Student: How can a small helical binder cover a site that mixes aromatic and aliphatic side chains, exposed backbone and charged arginines? The target is a GNAT family acetyltransferase from Maricaulis.

Target sequence: MQTTSNHPAGIVLRRGERSDIAALTRVFYRAVREGAGPEYSTEQRAAWAPAPPEVEAWDKRLTPQAVFVAELDGAVIGFMSVKSDGYIDLAFVDPEHIGHGVAQLLYDRLEAHARETGMERLYSDASARARILFERQGWTVEAAQKPMIRGVELHNYRMSKALADED

Starting minibinder, 83 residues: SLEDLSFDEQINLVLQIFFAQEQLNIDELDPEELELLEEALQLEIDFFSAAAEHTEDPEFRAFLEEIVEGDKAELEEVRRRRQ

Tutor: Every structure and outcome here is computed, with nothing made or measured. Each step mutates the parent, the best design so far, and only helpful steps are carried forward. Residues are the binder's unless I assign them to the target.

Student: What do F19L and F63Y do?

Tutor: They are expected to make little difference. Leu19 trades target Val93 and Ala103 for target Phe92. Phe63 lies against target Tyr40, Gln44 and Trp48, whereas Tyr63 only grazes the tryptophan, a loss with no evident net cost.

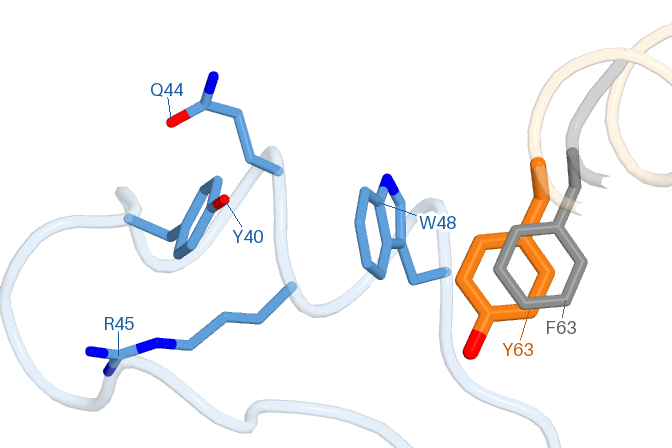
F63Y beside target Tyr40, Gln44 and Trp48, with the old side chain gray, the new orange and target residues blue. Here and below, any dashes link polar atoms that lie close in one sampled model; a bond that most other predictions lack is treated as absent in the text.

Student: And I11V with L37P?

Tutor: That pair is expected to hurt badly. Ile11 meets target Phe28 and Trp48, and Leu37 meets target Arg129, but the variant cannot be placed reliably. Proline may disrupt helix 2.

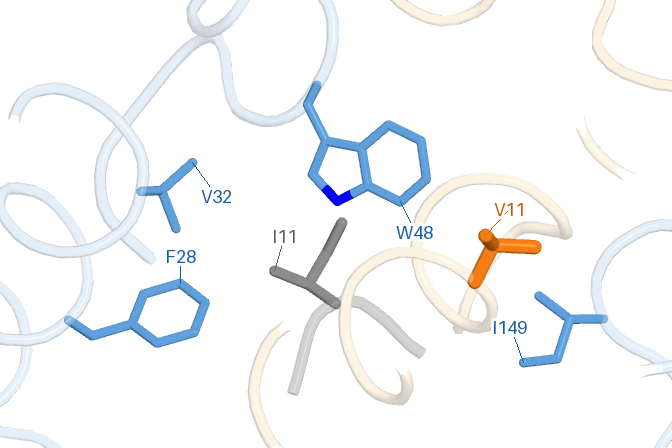
I11V overlaid on the parent's pose, near target Phe28 and Trp48.

Student: What about I11V with A50P and A62S?

Tutor: This is expected to hurt. Pro50 touches target Val152 and Ser62 hydrogen-bonds to target Gln44, but Val11 loses the aromatic contacts. Valine may be too short, though another helical proline clouds that inference.

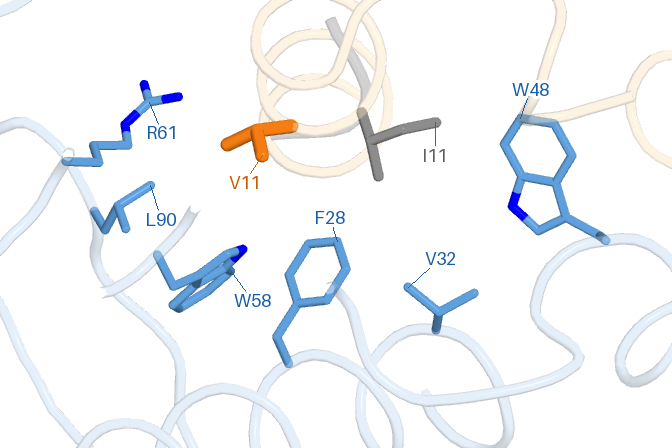
I11V near target Phe28, Val32 and Trp48.

Student: How do I17L and E22D fare?

Tutor: No real change is expected. Asp22 leaves target Ala36 and Ile98 for a salt bridge with target Arg129, while position 17 stays marginal. The binder shifts, and its gains and losses may cancel.

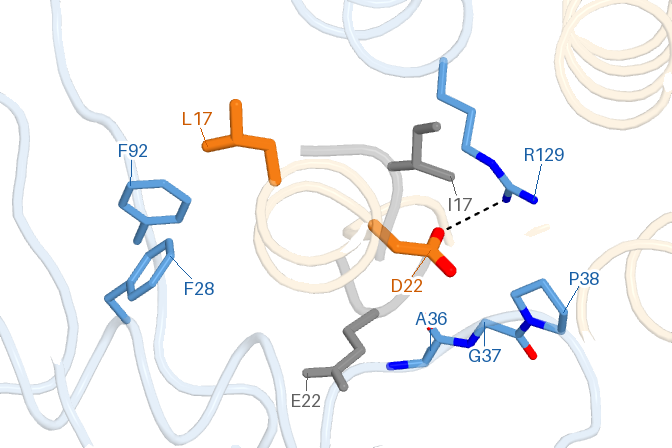
E22D and I17L near target Phe28, Phe92 and Arg129, with the parent overlaid on the new pose.

Student: Suppose E22D comes with Q21L and E33L?

Tutor: Then it is a step expected to hurt. Leu21 loses glutamine's contact with target Arg129, Asp22 only brushes target Ile98, and Leu33 cannot keep the salt bridge to target Arg136. The pose moves too.

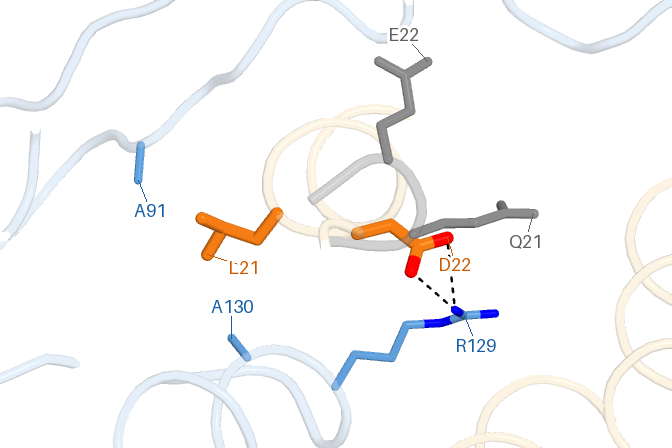
E22D and Q21L near target Arg129 and Ala130, with the parent overlaid on the new pose.

Student: What of L13I, Q23S and L43Q?

Tutor: They are expected to hurt. The positions still meet target Leu154, Leu133 and His155 respectively, and Gln43 adds a hydrogen bond to target Tyr157, so the contacts leave this unexplained.

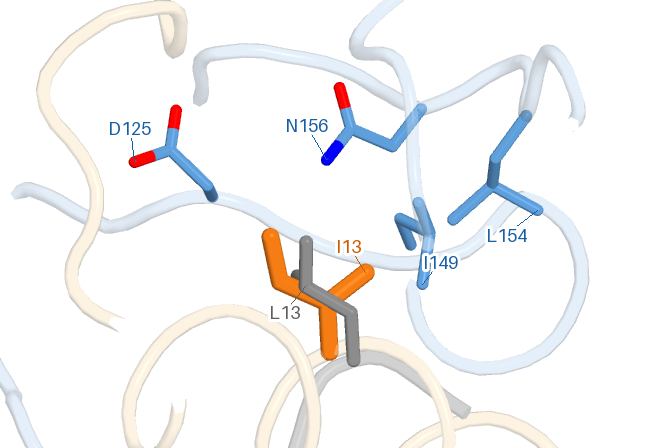
L13I beside target Ile149 and Leu154.

Student: And V14G, L43A and F63R?

Tutor: Expect them to hurt greatly. Gly14 loses target Trp48, Ala43 scarcely reaches target His155, and Arg63 leaves the aromatic patch to bond with target Ala31's backbone. Stripping away hydrophobic surface plausibly lets the binder slide.

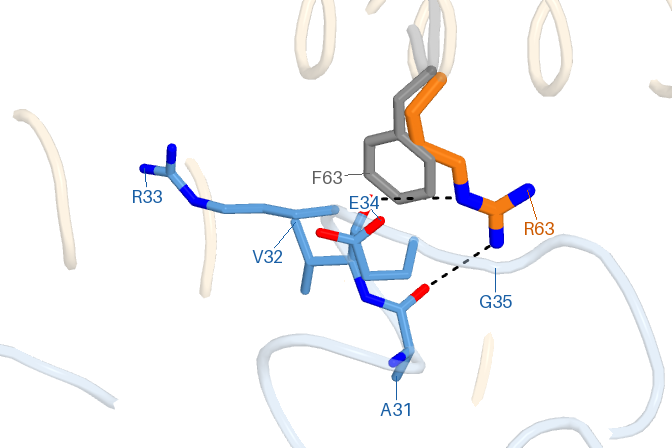
F63R near target Ala31, Arg33 and Gly35, with the parent overlaid on the new pose.

Student: What happens with E44G, E66F and E74S?

Tutor: The step is expected to hurt. Glu44 and Glu74 give up their salt bridges to target Arg129, probably leaving its charge less well balanced. In a shifted pose, Phe66 meets target Gly35 instead of target Tyr40 and Gln44.

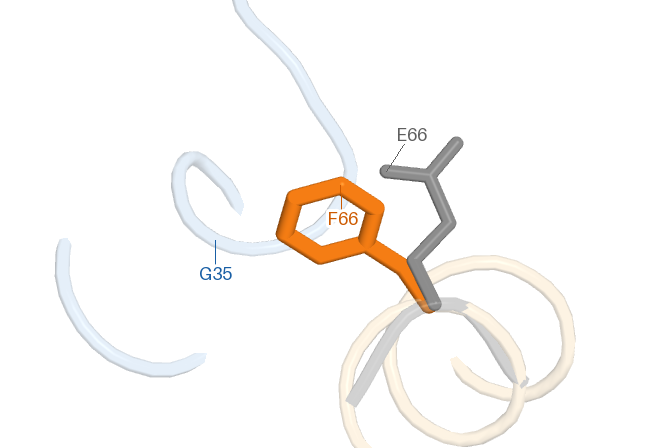
E66F beside target Gly35, with the parent overlaid on the new pose.

Student: How about E22Q, L36F and A40V?

Tutor: These are expected to hurt severely. Gln22 bonds to target Gly35's backbone and Phe36 spreads beyond target Ile132, yet Val40 loses target Arg129, and Ile11 and Val14 lose target Trp48. Added bulk may unseat helix 1.

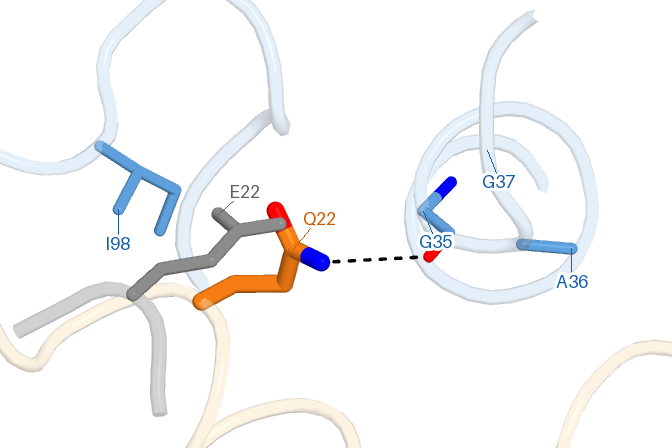
E22Q near target Gly35 and Ile98.

Student: And L36Q, E44D and F47K?

Tutor: They too are expected to hurt badly, leaving no trustworthy pose. In the parent, Leu36 covers target Ile132, Glu44 pairs with target Arg129, and Phe47 covers target Val152 through Leu154. Polar replacements and a shorter acid may serve these spots poorly.

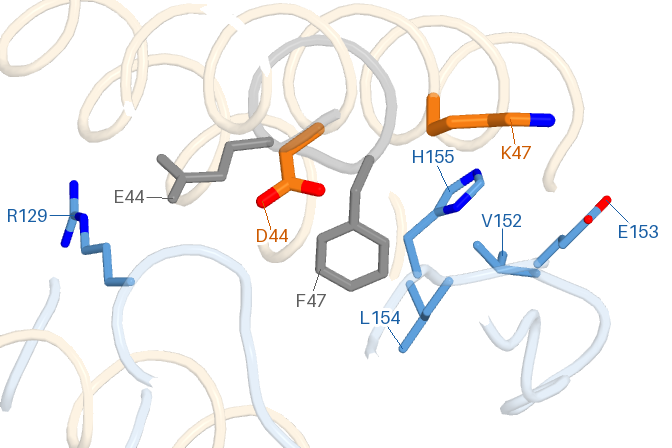
F47K and E44D with target Arg129, Val152 and Leu154.

Student: What follows from E3M, A40D and G70K?

Tutor: The combination is expected to hurt greatly. Asp40 gains a salt bridge to target Arg129, but the binder shifts and Ile11 and Val14 lose target Trp48. Positions 3 and 70 remain peripheral. Perhaps alanine's spot is too tight for aspartate.

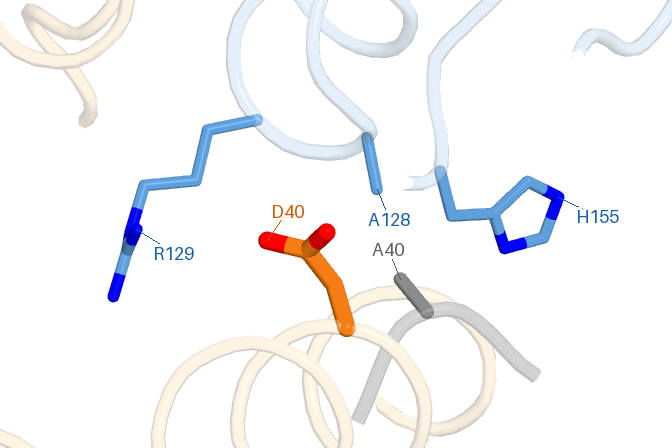
A40D beside target Ala128 and Arg129.

Student: And E3M with D8I and Q10L?

Tutor: This is expected to help, and it becomes the parent. Met3 and Ile8 reach target Pro53 and Trp58, where the acids made little contact, and Leu10 moves from target Ile149 to target Arg150. Nonpolar chains plausibly suit those rings better. Asp4 also gains a salt bridge to that arginine, so no single mutation earns the credit.

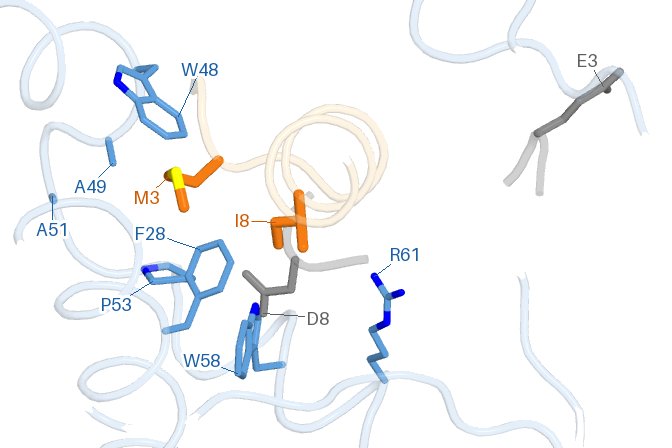
E3M and D8I near target Pro53 and Trp58, with the previous parent overlaid on the new pose.

Student: What do I8Q, Q16A and L37M do?

Tutor: They are expected to hurt sharply. Gln8 loses target Trp58, and Ala16 cannot make glutamine's hydrogen bonds to the backbone of target Asp125 and Ser127. Met37's added contact with target Ile132 apparently cannot compensate.

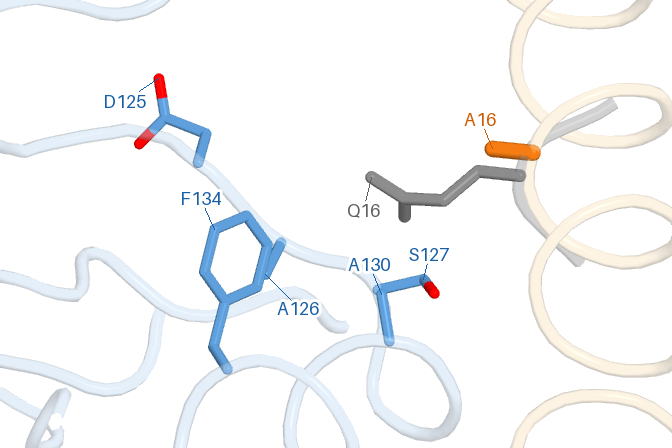
Q16A beside target Asp125, Ala126 and Ser127.

Student: How do N12Q and L36K compare?

Tutor: They are expected to help, so both join the parent. Gln12 keeps target Phe92 and, being longer, hydrogen-bonds to target Asp89's backbone. Lys36 retains leucine's contact with target Ile132 and adds a salt bridge to target Glu135, which may offset repulsion from nearby target Arg131.

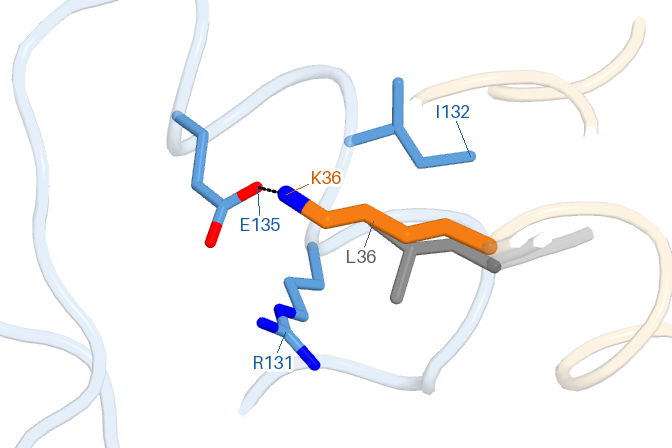
L36K among target Arg131, Ile132 and Glu135.

Student: What about I17L with L29K?

Tutor: These are expected to hurt considerably. Ile17 rests against target Ser127 and Arg129, while Leu17 merely skims the arginine, and Lys29 loses a faint touch on target Arg136. I17L appeared in a neutral step earlier, so the parent or accompanying mutation may matter.

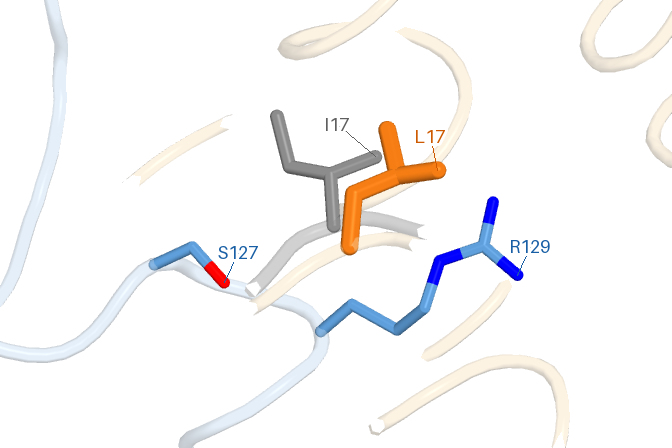
I17L beside target Ser127 and Arg129.

Student: And I11W with E28R?

Tutor: The expected effect is neutral, and the parent stays. Trp11 meets target Phe28, Val32 and Trp48 just as isoleucine does, suggesting room for a larger hydrophobe. Position 28 still hardly reaches target Arg136.

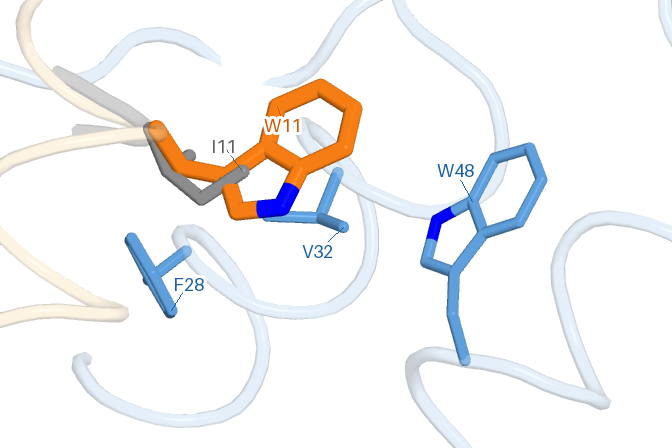
I11W against target Phe28, Val32 and Trp48.

Student: What comes of L2E, I17R and E22M?

Tutor: Together they are expected to hurt. Arg17 replaces a nonpolar contact with positive charge beside target Arg129, a likely repulsion. Met22 settles against target Ile98, while Glu2 has no lasting partner.

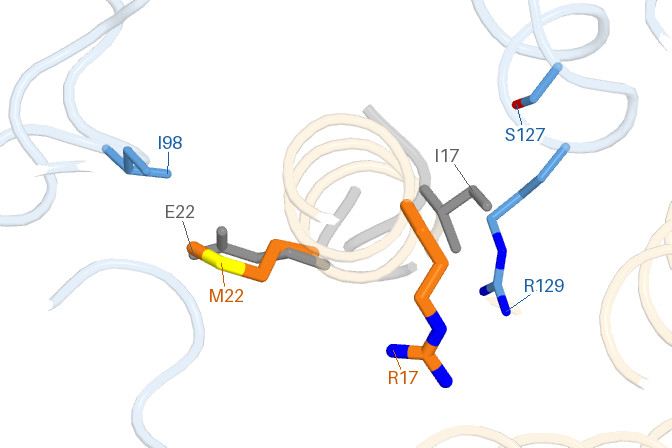
I17R and E22M with target Ile98, Ser127 and Arg129.

Student: And E28F, F47Y and I67M?

Tutor: This step is expected to help and is kept. Tyr47 holds target Leu154 and gains target His155, giving up target Ile149, Val152 and Glu153. Met67 moves from target Pro38 to target Tyr40, also hydrogen-bonding to it through its own backbone. The binder's Phe28 finds no stable contact, so the other mutations seem likelier contributors, though neither is isolated.

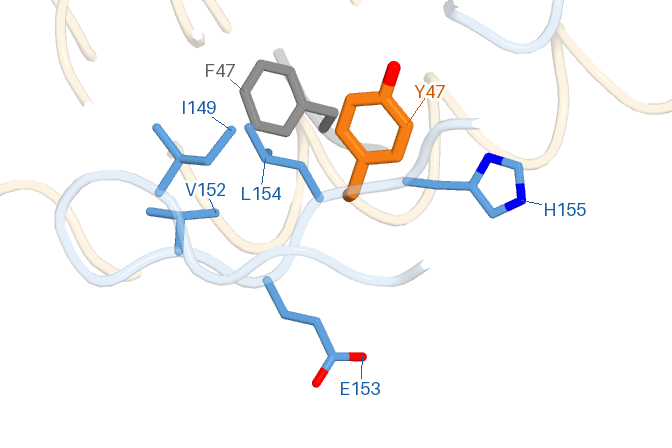
F47Y near target Val152, Leu154 and His155.

Student: Which design comes out best overall?

Tutor: This one, carrying E3M, D8I, Q10L, N12Q, E28F, L36K, F47Y and I67M. It is predicted to be far better than the start, with a confidently modelled interface.

Final sequence: SLMDLSFIELIQLVLQIFFAQEQLNIDFLDPEELEKLEEALQLEIDYFSAAAEHTEDPEFRAFLEEMVEGDKAELEEVRRRRQ

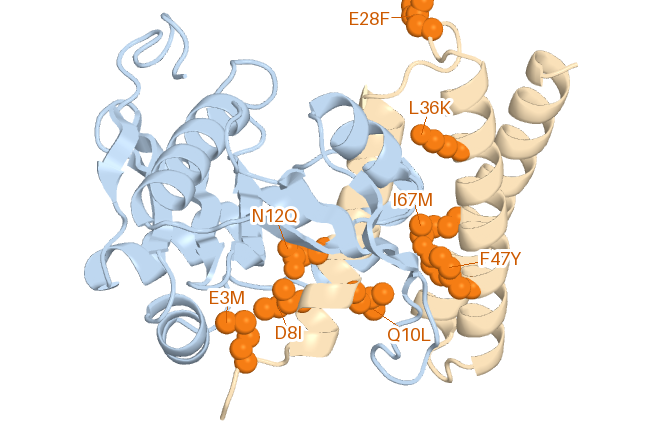
The final complex, with the target pale blue, the binder pale orange and side chains changed from the start as orange spheres.

Student: So what does this target want from a binder?

Tutor: The predictions favor hydrophobic side chains at 11 and 14 against target Trp48, a nonpolar residue at 8, and glutamines at 12 and 16, the latter bonding to target backbone. They favor an aromatic at 47 by target Leu154, with Phe63 and Met67 by target Tyr40. Acids at 44, 71 and 74 surround target Arg129, while Glu33 and Lys36 pair with target Arg136 and Glu135.

Because mutations come in groups, the warnings are inferences: avoid helical prolines and glycines, shrinking positions 11 or 16, enlarging Ala40, and positive charge at 17. A new local contact seldom pays when helix 1 loses its hold.